Mutating a minibinder against a DUF5069 domain-containing protein

The target was a DUF5069 domain-containing protein from Opitutae.

Target sequence: MNNYNYQKGLKIVWEKAVGLYREGKRNSSSFFNISEREFLKSIGASAQEIYDFAEDYVGGEEPDFTTFALIQSIRRQYFLEEQKAVVSKRKVVTNDLPPKEAEVEGIEWLPRIIPKALAKLRGEMPDDLMYCCGGDRRFFKQHDIHPAEFLQLAWKHENNESAVVSWVSRQSKSANQTVPS

Starting binder: GRRNDEEEERRRIEEIVERLLDRAEEFARKYGQDLVAAIVEHIRARYDNLSDEEIDRLLIIILRLVIQQGEEERELAEEIRSLIREYRRVRLGE

Folding the sequences together gives this model.
């Protein structure tokens, strides 16, 4: 699927999931027909991931379609380029993640969100975790980071956590300033 | 008249955004910047459905990524900053 068809397909599955969730449907495995499931496979996504974004959007209007689409775009590029369109057989275990209270260099949540971002990037999120959940969104807002921007950062510094920490520290300092004018 | 002013402002805003997106697309191709490319594609595909605030945030992310590329893109960063300032003045009242 080329980039033009990708944008259309992504909007279709997102709108369908939002609509079904609003109707009270709660079984993500039944949300999509065969063609839609093949599209999701082609971009390294799962029905559960789409369901989770739709659930949060219906519940609180976040993340919106723009944020969702940009996140999935980065995941898709990693899937195609690094994984050669081969789905990982690994899943991160939720209880192996750093606790929510963990900090590094005084930055709360950062130890937890780094492995979450890597799991999202690699298609290794367990069904009970969502990248860009409420806690993740609070972290992103606090430091003025876009969730897709953080995925790209995690990709660029894959296996170099200290580079990610340094970047966030610099970005957090800039977030106390107005946007450049 | 006044009705034509509103149409001219819309066209001017669209020209500002399109010029910025053209420059951002060139940057994304030069450096393989996947997020900038994704933002350009998204704005072009969804322009009529994006709020002014959404577009502004996305343009700021583009600028941030150009600045992070380094000094060799200083002229591009200044051009994008100028276009964002013009966009904000016309669309957002800043």
């Amino acid at each position: 699927m080329n980039n033009y068809n990708y944008q259309k397909g992504l909007k279709i599955v997102w709108e369908k999931a939002v609509g079904l969730y609003r109707e009270g449907k709660r079984n993500s495995s039944s949300f999509f027909n065969i063609s839609e499931r093949e599209f999701l496979k082609s971009i390294g996504a799962s029905a559960q991931e789409i369901y989770d974004f739709a659930e949060d959007y219906v519940g609180g209007e976040e993340p919106d379609f723009t944020t969702f689409a940009l996140i999935q775009s980065i995941r898709r590029q990693y899937f195609l380029e690094e994984q050669k369109a081969v789905v990982s057989k690994r899943k991160v275990v939720t209880n192996d993640l750093p606790p929510k209270e963990a900090e590094v260099e005084g930055i709360e949540w950062l130890p937890r969100i780094i492995p979450k971002a890597l799991a999202k990037l690699r298609g290794e999120m367990p069904d009970d975790l969502m990248y860009c959940c409420g806690g993740d969104r609070r972290f992103f807002k606090q430091h003025d980071i876009h969730p897709a921007e953080f995925l790209q950062l995690a990709w660029k510094h894959e296996n170099n956590e200290s580079a990610v920490v340094s970047w966030v520290s610099r970005q957090s300092k800039s977030a106390n300033q107005t946007v450049p004018s | 008249g006044r009705r034509n002013d509103e149409e001219e402002e819309r066209r001017r805003i669209e020209e500002i955004v399109e010029r910025l997106l053209d420059r951002a697309e060139e940057f994304a191709r030069k450096y393989g910047q996947d997020l900038v490319a994704a933002i350009v594609e998204h704005i072009r595909a969804r322009y009529d459905n994006l709020s002014d605030e959404e577009i502004d945030r996305l343009l700021i992310i583009i600028l941030r990524l150009v600045i992070q590329q380094g000094e060799e893109e200083r002229e591009l960063a200044e051009e994008i900053r100028s276009l964002i300032r013009e966009y904000r003045r016309v669309r957002l009242g800043e």

All structures, and all verdicts on how a mutation affected binding, were computed rather than measured.

1. The first mutant added D34M, L35Y, L58D and L65K to the starting binder, and predicted affinity fell sharply. Originally, binder L35 nestled among target I74, A148, E149 and Q152, while D34 and L58 rested on target Q77 and T66. The mutant could not be placed reliably. A bulky ring and two new charges in place of leucines may have been too disruptive together.

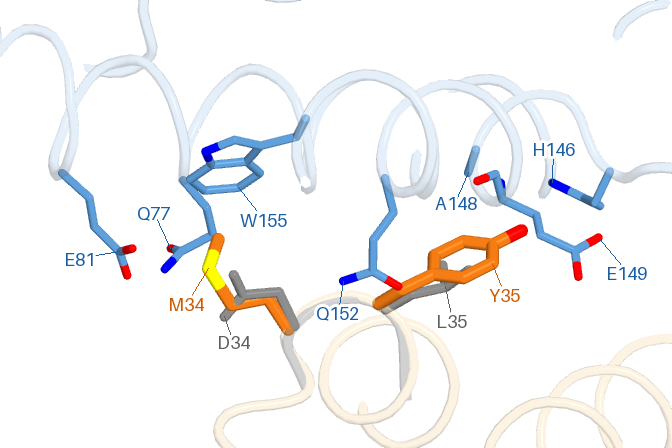
L35Y and D34M are overlaid on the earlier pose, with old side chains gray, new ones orange and target residues, including Q77, E149 and Q152, blue. The close-ups each come from a single predicted structure, whose polar contacts are dashed; a bond that most other predictions lack is treated as absent in the text.

2. A38S, E41K, L58A and R85Y together were strongly disfavored by the calculation. Of the original residues, only binder L58 had a substantial contact, with target T66; A38 and E41 merely grazed the target, and R85 had no lasting partner there. No dependable complex emerged, and these sparse contacts did not explain why.

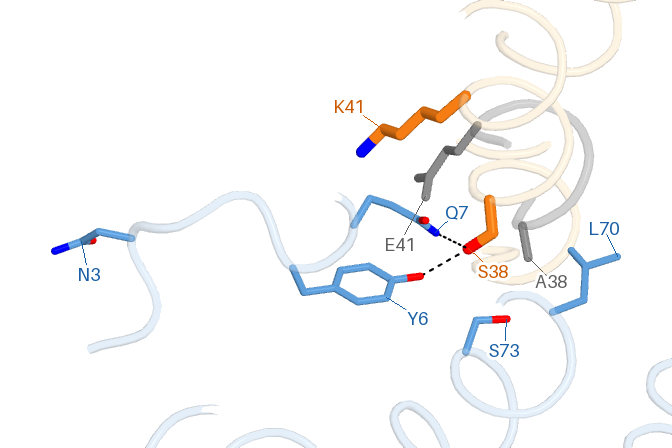
A38S and E41K are shown with target N3, Q7, L70 and S73.

3. With L35F and R81P, the design was predicted to bind worse. The phenylalanine kept the leucine's partners and also reached target L70, while binder E72 gained a salt bridge to target K156, so the contacts did not account for the decline. Proline lacks a backbone amide hydrogen and may have disturbed binder helix 4, though neither mutation was tested alone.

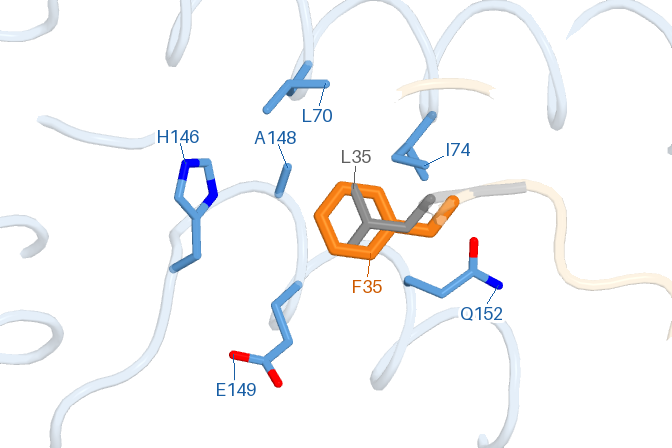
L35F is shown among target L70, I74, A148, E149 and Q152.

4. For I61L alone, the predicted effect was negative. Both isomers lay against target H146 from binder helix 3, and the mutant even added hydrogen bonds from binder R64 to the target's D144 backbone and from binder Q68 to target E149. These contacts offered no clear reason for the loss.

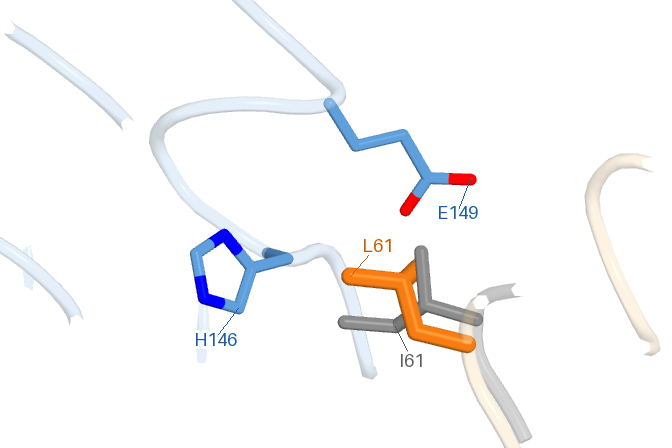
I61L appears beside target H146 and E149.

5. Combining L35F, H42Y, L58I and E72F made the modelled interaction much weaker. Binder H42, on helix 2, had sat against target F65 and T66 and hydrogen-bonded to the latter. A longer tyrosine may not have reproduced that geometry, but with four mutations and no trustworthy binding mode, the cause stayed open.

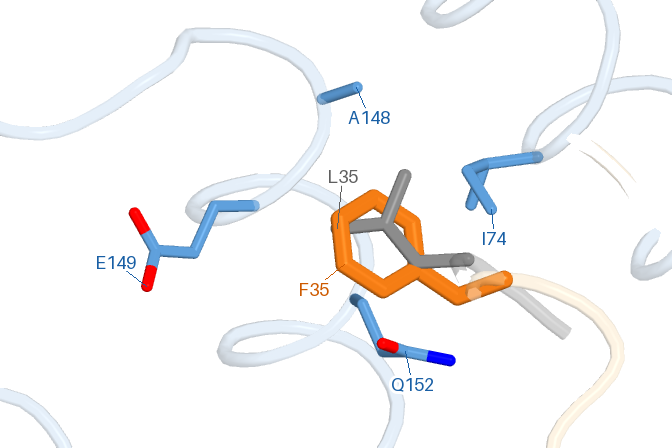
L35F is overlaid on the earlier pose with target I74, A148, E149 and Q152.

6. The mutant carrying E41H, H42N, E54R and R81V was predicted to bind far worse. Binder E54 had been near the similarly charged target D64, so an arginine there looked chemically reasonable. However, the same mutant gave up the histidine ring that met target F65 and T66, which may have outweighed any benefit. Its position on the target was uncertain.

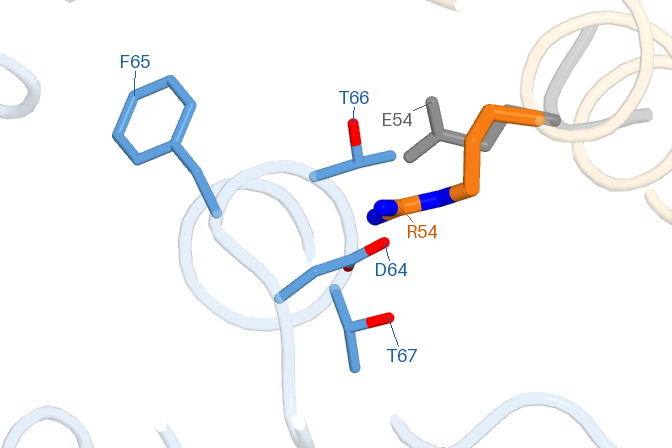
E54R is overlaid on the earlier pose near target D64, F65 and T66.

7. R46N raised predicted affinity greatly, and this mutant replaced the starting binder as the running best. On helix 2, binder R46 had pressed against target K11 and F65, bringing two positive charges together. The shorter, neutral asparagine only brushed target Q7, K11 and F65. Relief of repulsion was the likely explanation, apparently worth more than the packing it cost.

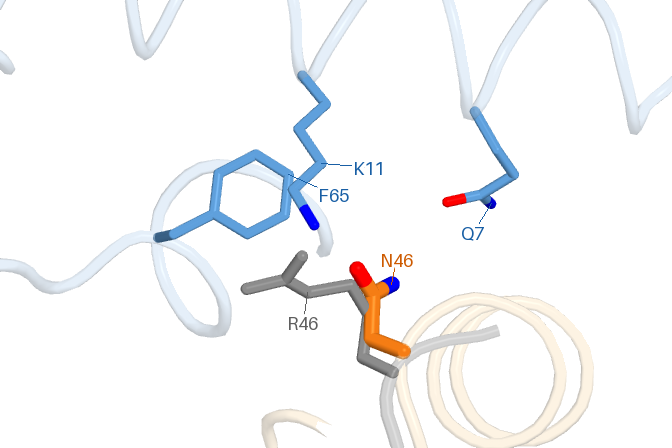
R46N is shown with target Q7, K11 and F65.

8. Adding D34S, L35H, L58V and R64P to the running best had a strongly negative predicted effect. Binder R64 had formed salt bridges with target D144 and E149, and L35 had supplied nonpolar contact with target I74 and A148. No reliable complex was obtained. Proline removed the charge and may have distorted helix 3, while histidine probably suited the leucine's surroundings poorly.

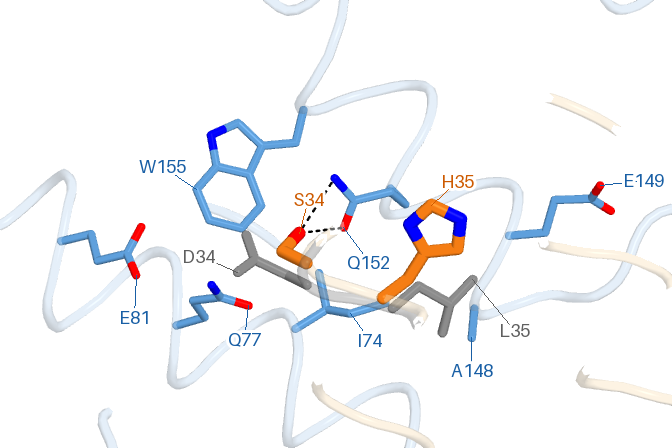
L35H and D34S appear with target I74, Q77, A148, Q152 and W155.

9. R57N with L58S left predicted affinity about the same, and neither was kept. Binder position 57 lost a faint contact with target H146, and the serine only skimmed target T66, where leucine had packed. Meanwhile binder E54 settled against T66 with a hydrogen bond and N46 met target F65, perhaps compensating.

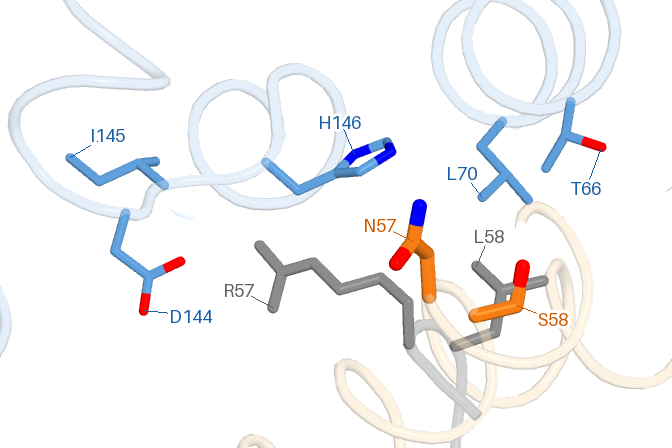
L58S and R57N are shown near target T66, L70 and H146.

10. The single mutation H42K was heavily disfavored by the calculation. The histidine had provided both packing and a hydrogen bond at target F65 and T66, whereas the lysine mutant found no convincing placement. This suggested that a flexible, charged chain was a poor substitute for a compact polar ring there.

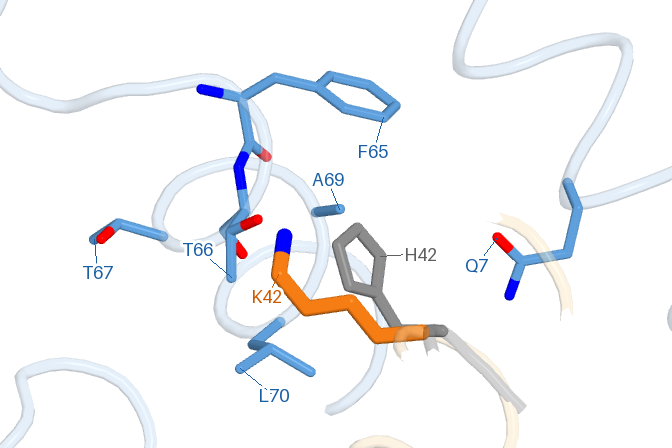
H42K is overlaid on the earlier pose beside target F65, T66, A69 and L70.

11. After R64K, the modelled interaction was essentially unchanged, and the running best kept its arginine. Lysine preserved the salt bridge to target E149 and exchanged the one to target D144 for a hydrogen bond to that residue's backbone. Binder D34 also lost touch with target W155. Either positive side chain seemed able to serve this acidic patch.

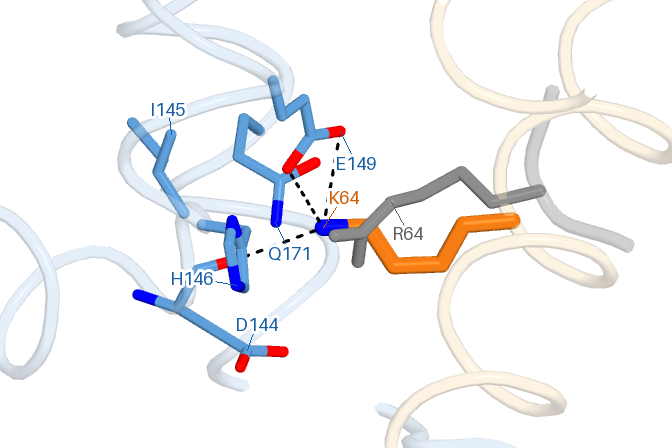
R64K is shown with target D144, H146 and E149.

12. Pairing L35Y with R64M sent predicted affinity steeply down. Methionine could not form the arginine's salt bridges to target D144 and E149, and tyrosine added bulk where leucine had met target I74 and A148. Either could have contributed, and the mutant's placement was too uncertain to reveal new contacts.

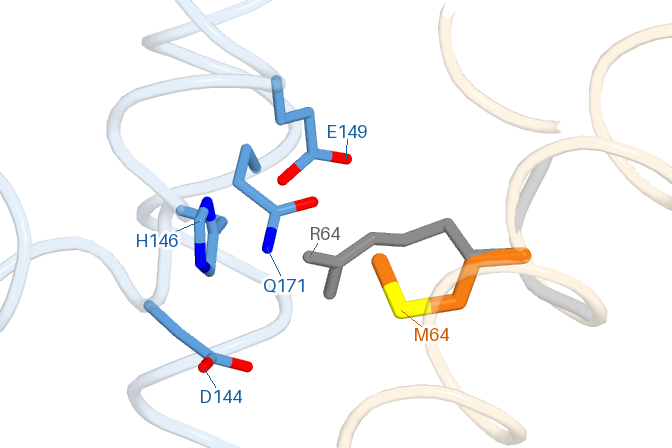
R64M is overlaid on the earlier pose near target D144 and E149.

13. D34V and N49D together had a positive predicted effect and joined N46 in the running best. Binder D34 had lain close to the negatively charged target E81. Valine removed that pairing, retained contact with target Q77 and W155, and reached target I74, while its backbone hydrogen-bonded to target Q152. Further along helix 2, D49 turned a glancing contact with target K11 into a salt bridge. Both changes plausibly helped, in unknown proportions.

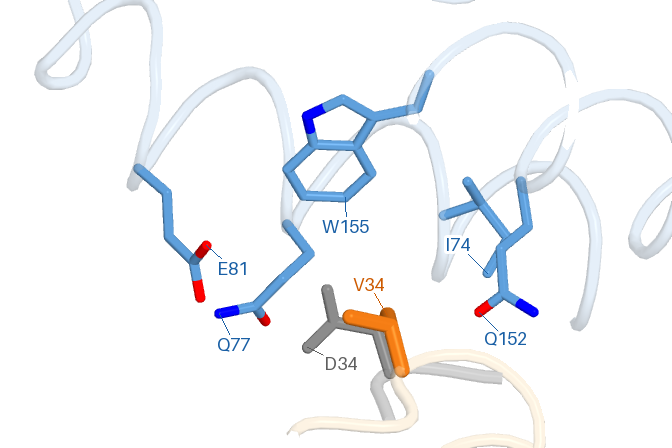
D34V appears among target I74, Q77, E81, Q152 and W155.

14. With Q33H, I39Y, A45N and E54N, the modelled interaction became far weaker. Binder Y39 stayed against target L70 and gained a hydrogen bond to target H146, and N54 removed a like charge near target D64. Yet target Q152 lost its hydrogen bonds to binder residue 33 and to the backbones of V34 and L35. Breaking that network may have outweighed the gains.

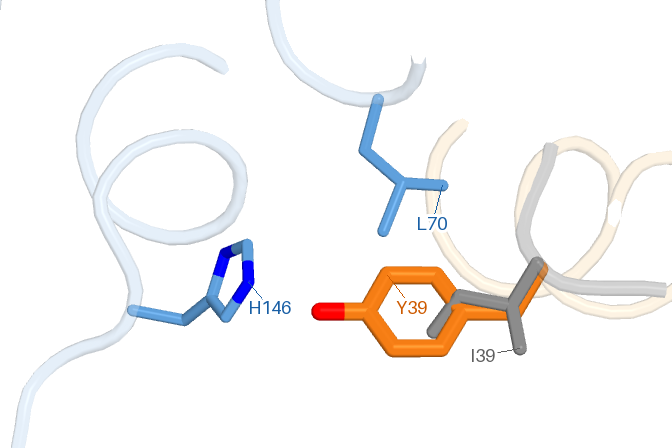
I39Y is shown with target L70 and H146.

15. L35W on its own was disfavored by the calculation. Tryptophan retained the backbone hydrogen bond to target Q152, but left target I74 and leaned on target H146. Binder I61 lost its own contact with H146, and R64 its hydrogen bond to the target's D144 backbone. The large ring appeared to displace neighbouring interactions.

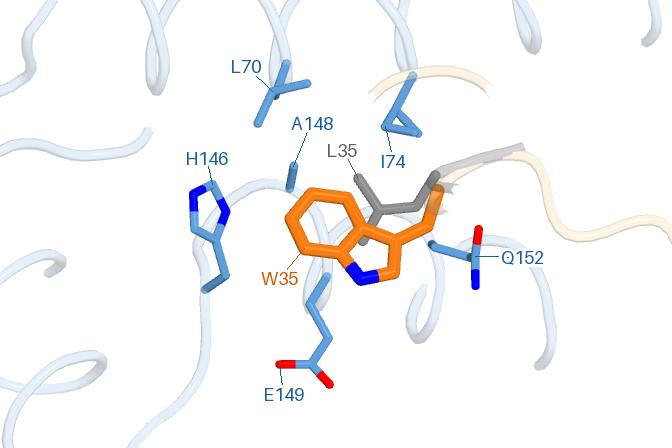
L35W appears with target I74, H146, A148, E149 and Q152.

16. A mutant combining D5H, Q33N, I61L and R91A was predicted to bind better and became the running best. Binder N33 and L61 kept their predecessors' contacts with target Q152 and H146, and positions 5 and 91 had no persistent target partner before or after. Binder L35 now reached target L70, and Q68 hydrogen-bonded to target E149. That bond had also appeared with the disfavored lone I61L, so it could not by itself explain the gain, and no single mutation could be credited.

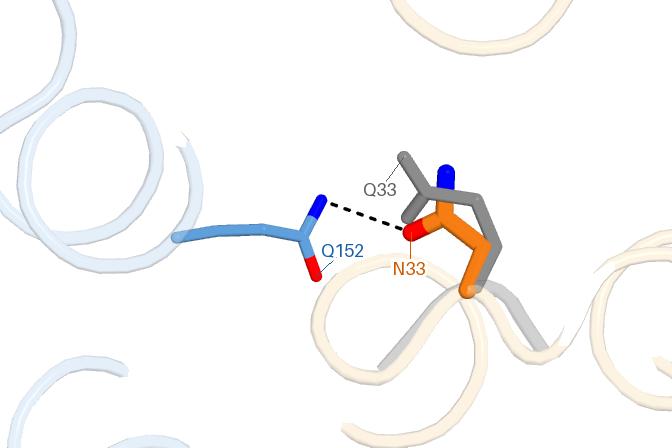
Q33N is shown beside target Q152.

17. V34H with R64K made no appreciable difference to predicted affinity, and the pair was not carried forward. Histidine gave up the valine's contact with target I74 but hydrogen-bonded to target E81, possibly an even trade, and still lay against target Q77 and W155. Lysine again held the salt bridge to target E149 while losing that to D144.

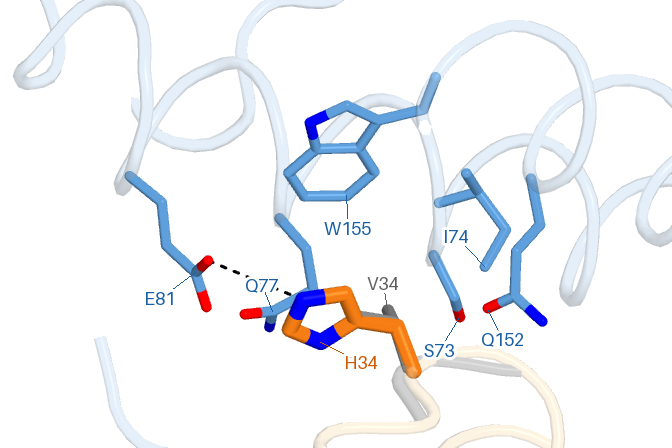
V34H is shown among target I74, Q77, E81, Q152 and W155.

The best design overall was mutant 16, which carried D5H, Q33N, D34V, R46N, N49D, I61L and R91A. It had a confidently modelled interface and was predicted to bind far better than the starting binder.

Final binder: GRRNHEEEERRRIEEIVERLLDRAEEFARKYGNVLVAAIVEHIRANYDDLSDEEIDRLLILILRLVIQQGEEERELAEEIRSLIREYRRVALGE

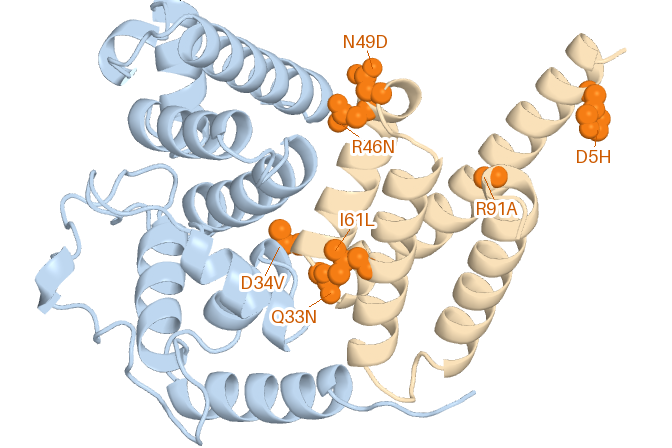
The whole final complex is shown with the target pale blue, the binder pale orange and side chains that differ from the start as orange spheres.

The predictions favored an interface carried by binder helices 2 and 3. They preferred leucine at binder position 35, against target L70, I74 and A148, and histidine at 42, against target F65 and T66. The better designs kept hydrogen bonds from binder residue 33 and the adjoining backbone to target Q152, with valine or histidine acceptable at 34. Complementary charge also appeared to matter: arginine or lysine at binder 64 faced target D144 and E149, while a neutral residue at 46 and probably an acidic one at 49 suited target K11. Binder position 58 tolerated serine in one combination, and the value of leucine at 61 could not be separated from its background.

The calculations argued most directly against arginine at 46, lysine at 42 and tryptophan at 35. Evidence from combined mutations also cautioned against other rings at 35, prolines within helices, an uncharged residue at 64 and loss of the hydrogen bonds to target Q152.